A proline on a helix, with an aspartate just before it and an arginine and a lysine a turn later, marks this site on a thioredoxin domain-containing protein from Chytriomycetaceae.

Target: MKVQRIADPSEFEATLASTLSAAAGRVFVVVFGTEEAATGESWCPDCVTSDPLIRKAVLTVKDSVLVEVPAGDRATYRDPKNFYRNHEQLKVTAVPTLYEFGKDGKVVKKLVESEITSASLAAFVQ

Starting nanobody: QVQLVESGGALVQPGGSLRLSCAASGFTIDYGYLRWYRQAPGKEREWVAGMRSGSSYTSYEDSVKGRFTISRDDARNTVYLQMNSLKPEDTAVYYCNVYTEGDYWGQGTQVTVSS

The two are predicted to dock like this:
């Protein structure tokens, strides 16, 4: 598993396109609440608990890429103008959200927040 | 038996360097949160540094940024904290923490920075 981080929304499209072009295997994207400076953890408790499960599952996929997408601090994420909430493919409604992207730059499938479980992740990476 | 064991704590002079090690047994550090905390006498435990497994983002508390580096060695199942330019205020017990399918803590290693 290779890990790519896209911290700046303005770089999302170009970086995702480059990642899809270069990837030898499947590409996964996780959108989550940004880590807080005081704790090093996402402000989103579900993001913290789901993160190890997501990485464990994606690690089983040969030549996988996991793209980390911090969606912003709590205020930035809750703003209805948030880039990821308004993004045509992502249309984020909750965090964490796990996507798989196809080579054509389109979402193949996703798991939203409470849908993310060890069982759903095992099916997701098949 | 799941265990984390810290080592490498010592007495050093201001400006000195130390490398702390945290060896995990009974589980893998290939995924999850890998973290260092510290607790000075009479104070609450505070987060120092963290990384997620898979060669991803590293993060640091502001007072240690640029001086401390968290890293890992998956083959040795070990987390490291490289501490440079040590100051007296870095004096604390340093704890390794690994959050995977459980929340695991070491017993701590003492770092003392004094002239």
């Amino acid at each position: 598993m290779k890990v790519q981080r896209i911290a700046d929304p303005s770089e999302f499209e170009a970086t995702l396109a480059s990642t899809l072009s270069a990837a030898a295997g499947r590409v996964f994207v996780v959108v989550f609440g940004t880590e807080e400076a005081a704790t090093g953890e996402s402000w989103c408790p579900d993001c913290v608990t789901s993160d190890p499960l997501i990485r464990k599952a994606v690690l089983t996929v040969k030549d996988s890429v996991l793209v980390e997408v911090p969606a912003g601090d709590r205020a930035t994420y809750r703003d209805p103008k948030n880039f990821y909430r308004n993004h045509e493919q992502l249309k984020v409604t909750a965090v964490p959200t796990l996507y798989e992207f196809g080579k054509d730059g389109k979402v193949v499938k996703k798991l939203v927040e409470s849908e993310i479980t060890s069982a759903s992740l095992a099916a997701f990476v098949q | 038996q799941v265990q984390l064991v810290e080592s490498g704590g010592a007495l050093v002079q201001p400006g000195g360097s130390l490398r702390l090690s945290c060896a995990a047994s009974g589980f893998t550090i290939d995924y999850g949160y890998l973290r260092w905390y510290r607790q000075a006498p009479g104070k609450e435990r505070e987060w120092v540094a963290g990384m997620r497994s898979g060669s991803s983002y590293t993060s640091y508390e502001d007072s240690v940024k640029g001086r401390f580096t968290i890293s890992r060695d998956d083959a040795r199942n070990t987390v490291y904290l490289q501490m440079n330019s040590l100051k007296p205020e870095d004096t604390a017990v340093y704890y390794c923490n690994v959050y995977t399918e459980g929340d695991y803590w070491g017993q701590g290693t003492q770092v003392t920075v004094s002239s």

All structures and outcomes here are computed predictions, and real binding may differ.

That proline, target Pro52, initially meets the nanobody's Tyr31 and Tyr33 in CDR1 and Tyr99 in CDR3 (numbering is sequential along each chain). Each design mutates the best nanobody so far, called the reference, and replaces it only by outranking it.

Problem: What does Asp30Met + Tyr33Ile + Glu101Trp do to the interaction?

Solution: It is predicted to loosen it greatly. Tyr33 lay against target Val48, Asp51 and Pro52, and CDR3's Glu101 paired with target Lys56. Losing either could matter, but the variant cannot be placed reliably.

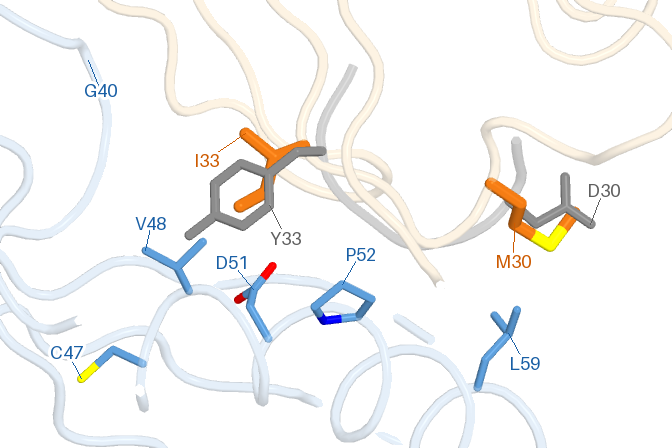
Tyr33Ile + Asp30Met, old side chains gray and new ones orange, with target Val48, Asp51, Pro52 and Leu59 in blue. Dashes in these pictures mark polar contacts in a single prediction; the text counts only contacts that most of the models share.

Problem: Would we regret ordering Tyr33Arg + Ser53Gly + Asp103Asn?

Solution: No, predicted binding improves, and this becomes the reference. Arg33 trades aromatic packing for salt bridges to target Glu41 and Asp51. In CDR2, where serine only grazed target Arg55, Gly53 makes a backbone hydrogen bond to it. Position 103 has no lasting contact either way. Matching the acidic patch plausibly helps, though no mutation is tested alone.

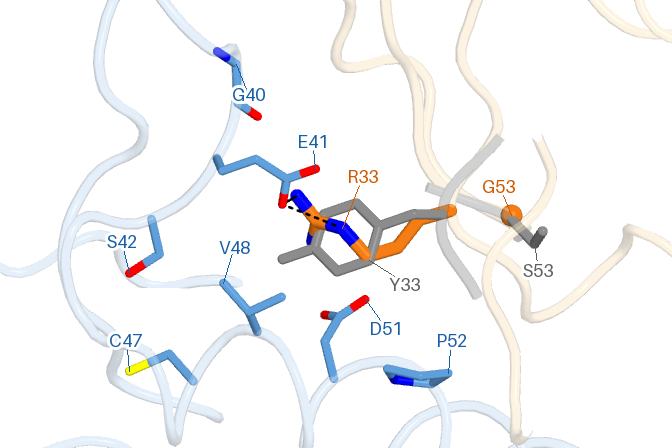
Tyr33Arg + Ser53Gly with target Glu41, Val48, Asp51 and Pro52.

Problem: Is Ser55Lys + Glu101Met likely to reinforce the interaction?

Solution: No, it is expected to undermine it severely. CDR2's Ser55 touched target Val3 and hydrogen-bonded to target Glu68, and methionine cannot replace Glu101's salt bridge. No dependable pose emerges, so blaming those losses is an inference.

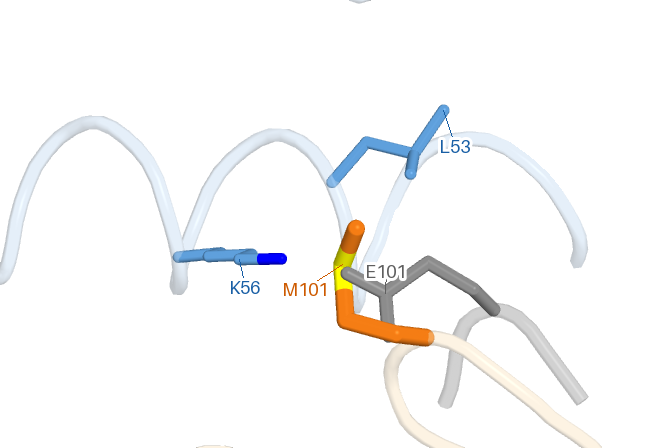
Glu101Met laid onto the earlier design's pose, with target Leu53 and Lys56.

Problem: Is the Gly54Val variant a stronger binder than the reference?

Solution: No, it is predicted to be about equivalent and is not kept. Glycine skimmed target Val3, whereas valine rests against target Met1, Val3 and Leu59. Other contacts disappear, including Gly53's hydrogen bond, perhaps cancelling the gain.

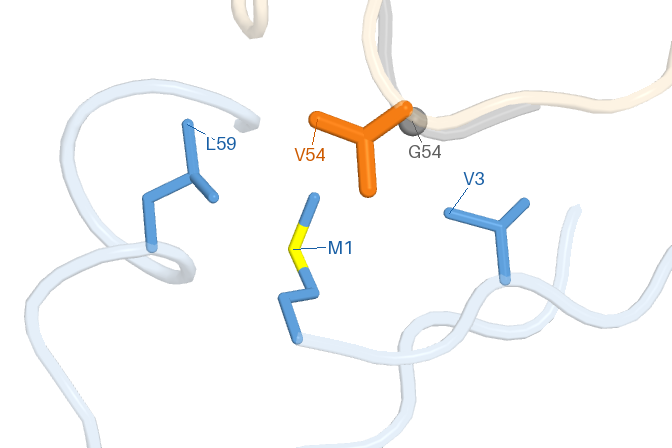
Gly54Val with target Met1, Val3 and Leu59.

Problem: How does Tyr31Phe affect the interaction?

Solution: It loosens the modelled interaction. Both rings lie against target Pro52, Arg55, Lys56 and Leu59. The hydroxyl seems to matter, but the contacts do not show why.

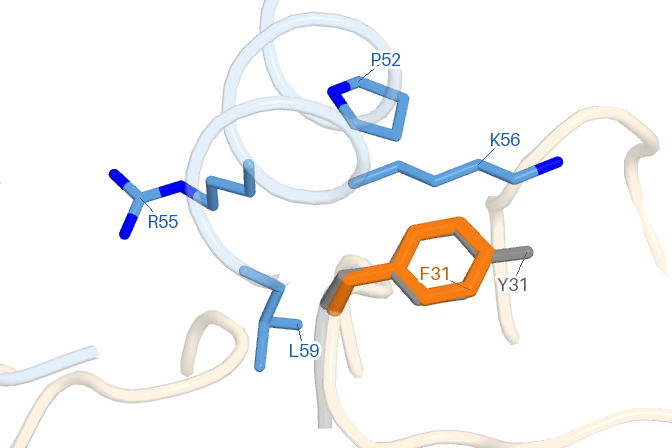
Tyr31Phe with target Pro52, Arg55, Lys56 and Leu59.

Problem: Is Asp30Leu + Arg52Ile an order we would regret?

Solution: Probably, since predicted binding worsens. CDR2's Arg52 formed salt bridges with target Glu35 and Asp51, despite the nearby positive charges of target Arg5 and Arg55. Isoleucine only leans on Arg55, and the binder's Arg33 switches from target Glu41 to Glu35. Leu30 finds no steady partner. The lost bridges may outweigh any relief from repulsion.

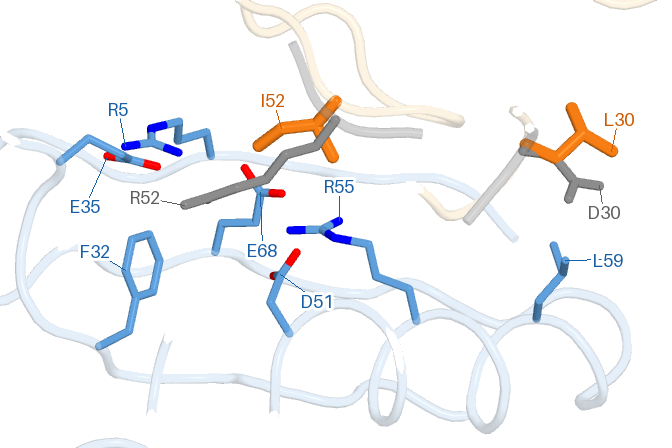
Arg52Ile + Asp30Leu with target Arg5, Glu35, Asp51, Arg55 and Leu59.

Problem: Should we expect Tyr31Met + Gly54Pro + Ser55Pro to reinforce the interaction?

Solution: No, predicted binding falls sharply. Met31 loses the ring's contact with target Pro52, Pro54 only brushes target Met1, and Pro55 lacks serine's hydrogen bond to target Glu68. Consecutive prolines may also strain CDR2, and new salt bridges elsewhere evidently do not compensate.

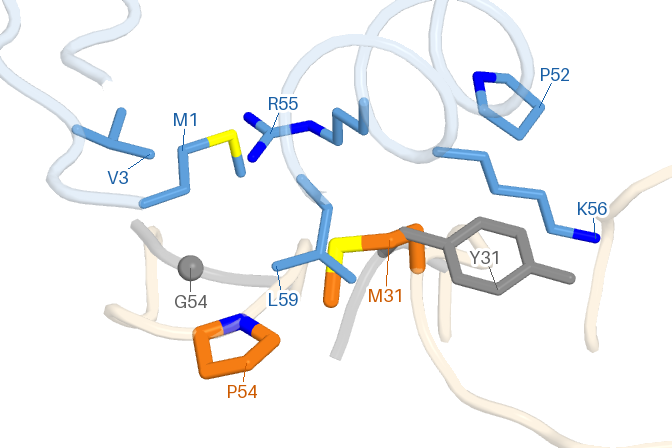
Tyr31Met + Gly54Pro with target Met1, Val3, Pro52 and Arg55.

Problem: Does Tyr31Arg + Arg33Glu + Gly53Thr bind more strongly than the reference?

Solution: No, it is predicted to be far weaker, with no trustworthy pose. In the reference geometry, Glu33 would face target Glu41 and Asp51, and Arg31 target Arg55 and Lys56, suggesting repulsion at both. Threonine might also disturb Gly53's backbone bond.

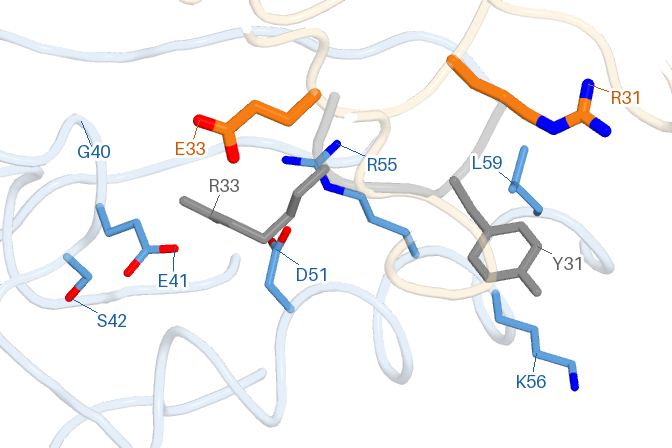
Arg33Glu + Tyr31Arg with target Glu41, Asp51, Arg55 and Lys56.

Problem: What happens to the interaction with Arg35Tyr + Tyr99Asp + Thr100Ala?

Solution: It loosens greatly in the prediction. Tyr35 in CDR1 touches target Glu41 without arginine's salt bridge. Asp99 gives up packing against target Val48 and Pro52, a nonpolar surface that probably suits a charge poorly. Position 100 stays marginal.

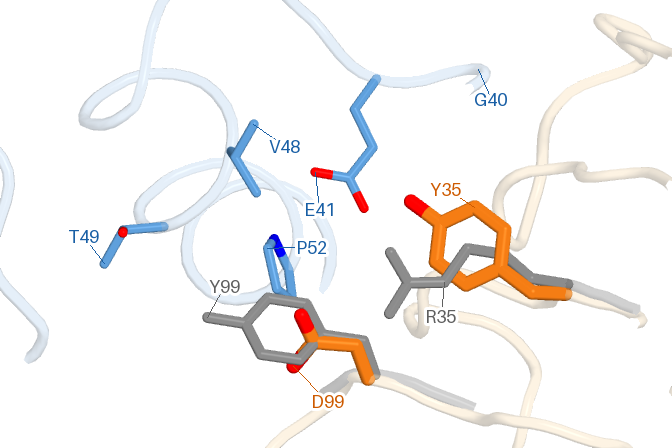
Tyr99Asp + Arg35Tyr with target Glu41, Val48 and Pro52.

Problem: Would ordering Arg35Leu + Gly54Ala be cause for regret?

Solution: Not really; predicted binding is about unchanged, and the reference stays. Leu35 loses the salt bridge to target Glu41, while Ala54 just reaches target Met1, Val3 and Leu59. That bridge may be dispensable, unless alanine masks its loss.

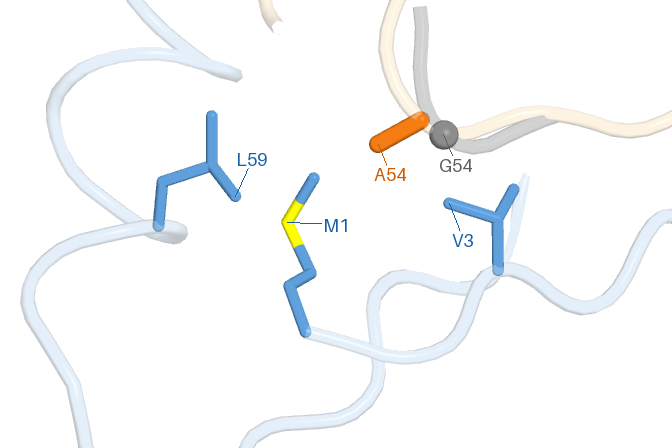
Gly54Ala with target Met1, Val3 and Leu59.

Problem: Is the interaction likely to be reinforced by Gly54Leu?

Solution: Yes, predicted binding strengthens, giving a new reference. Leucine settles against target Met1 and Leu59, beyond glycine's reach, and binder Glu101 gains contact with target Leu53, although Ser55's hydrogen bond goes. Unlike valine, leucine preserves Gly53's hydrogen bond, perhaps because it branches farther from the backbone.

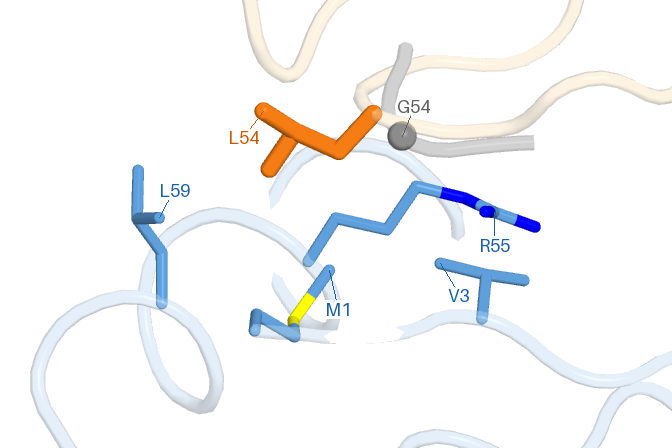
Gly54Leu with target Met1, Val3, Arg55 and Leu59.

Problem: Is Arg33Asn + Gly53Glu a stronger binder than the reference?

Solution: No, its computed binding is far weaker. Asn33 offers a hydrogen bond to target Asp51 in place of arginine's salt bridges. Glu53 loses the backbone bond to target Arg55, and neighbouring Leu54 leaves target Leu59. Either mutation could be responsible.

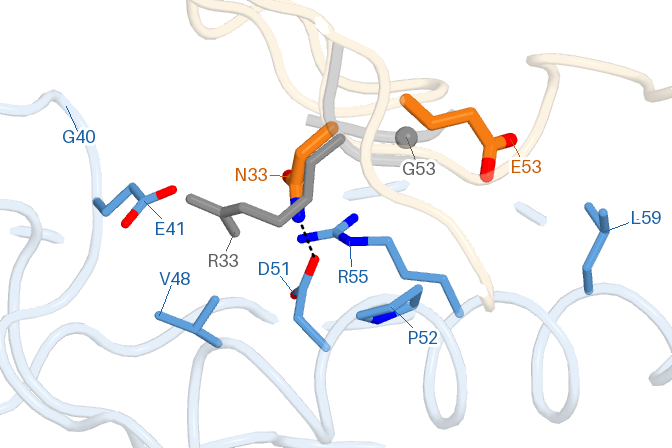
Arg33Asn + Gly53Glu with target Glu41, Asp51, Arg55 and Leu59.

Problem: What does Asp30Leu + Arg33Tyr + Leu54Gly do to the interaction?

Solution: It is predicted to loosen it. Leu30 gains packing against target Leu59, but the two reversions remove Arg33's salt bridges and Leu54's nonpolar contacts, and Gly53's hydrogen bond also goes. These losses probably dominate.

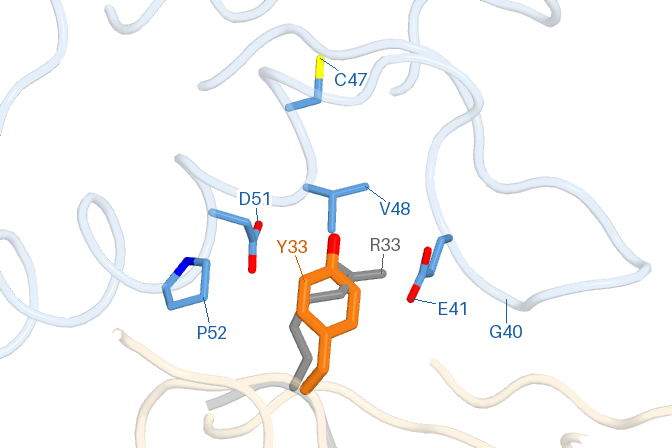
Arg33Tyr with target Glu41, Val48, Asp51 and Pro52.

Problem: Would we regret ordering Thr100Pro?

Solution: Probably; predicted binding gets much worse. Both residues hardly meet target Pro52, yet the flanking Tyr99 and Glu101 lose contact with target Thr49 and Leu53, respectively, and Gly53's hydrogen bond disappears. Proline may distort CDR3, outweighing Arg33's new contacts with target Val48.

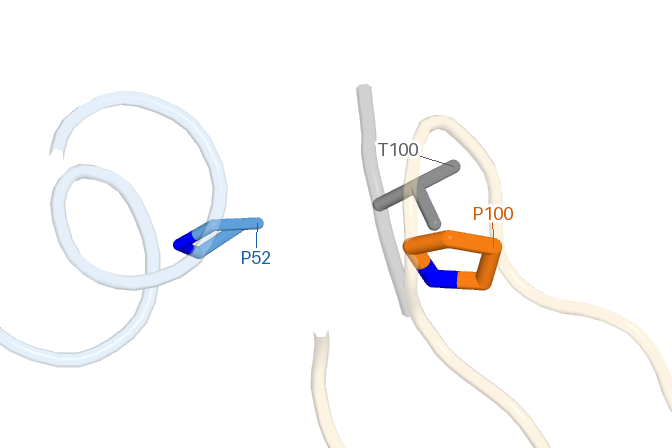
Thr100Pro with target Pro52.

Problem: Is Asp30Leu + Tyr99Leu likely to reinforce the interaction?

Solution: Yes, the prediction improves, and this becomes the reference. Leu30 rests on target Leu59, which aspartate only grazed, while Leu99 releases target Thr49 but still covers Val48 and Pro52. Binder Arg52 swaps target Asp51 for Glu68. Both leucines plausibly suit their nonpolar partners, but Asp30Leu also appears in poorer designs, and neither earns the credit alone.

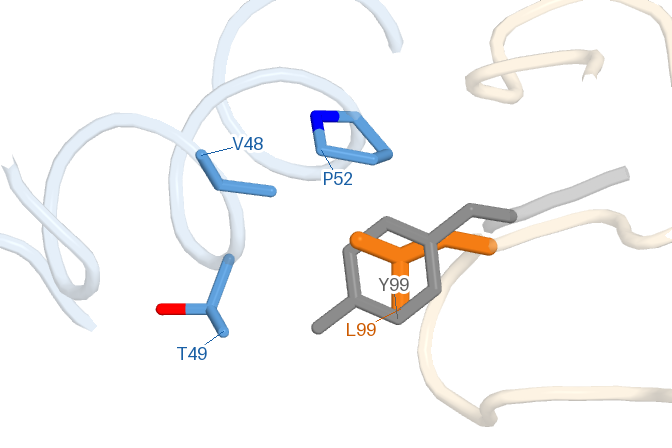
Tyr99Leu with target Val48, Thr49 and Pro52.

Problem: Does Tyr31Asn + Glu101Gly make a stronger binder than the reference?

Solution: No, a far weaker one is predicted. Asn31 replaces ring packing against target Pro52 with a hydrogen bond to its backbone, and binder Leu99 slips off that proline too. Gly101 forfeits the salt bridge to target Lys56 and most contact with Leu53. Together, these changes probably relax the hold on the helix.

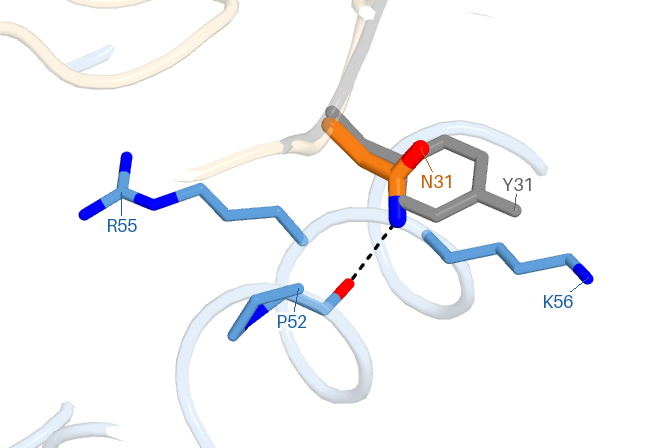
Tyr31Asn with target Pro52, Arg55 and Lys56.

The best design carries Asp30Leu + Tyr33Arg + Ser53Gly + Gly54Leu + Tyr99Leu + Asp103Asn. It ranks far above the start, and its interface is confidently predicted.

Final nanobody: QVQLVESGGALVQPGGSLRLSCAASGFTILYGRLRWYRQAPGKEREWVAGMRGLSSYTSYEDSVKGRFTISRDDARNTVYLQMNSLKPEDTAVYYCNVLTEGNYWGQGTQVTVSS

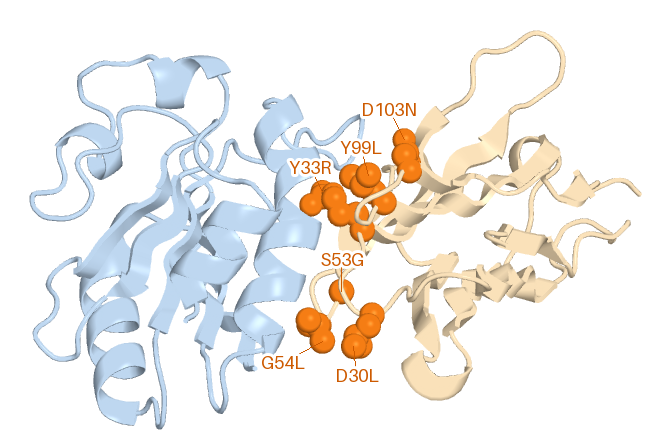
The final complex, target pale blue and binder pale orange, with side chains that differ from the start as orange spheres.

What, then, does this target want? The predictions favor arginines at binder positions 33 and 52, the first facing target Glu41 and Asp51, the second Glu35 and Glu68. Along the target helix, they favor the binder's Tyr31 and a nonpolar residue such as Leu99 around Pro52, with binder Glu101 opposite target Lys56. Leucine at 54, and possibly at 30, suits the surface around target Leu59, while binder Gly53 offers its backbone to target Arg55. Framework Trp47 and CDR2's Tyr57 also make contact but remain untested.

The predictions disfavor replacing Tyr31, even with phenylalanine, and putting proline at 100. Less certainly, because the mutations come in groups, they also disfavor removing the charges at 33, 52 or 101, placing an acid at 99, enlarging Gly53, or stiffening CDR2 with prolines.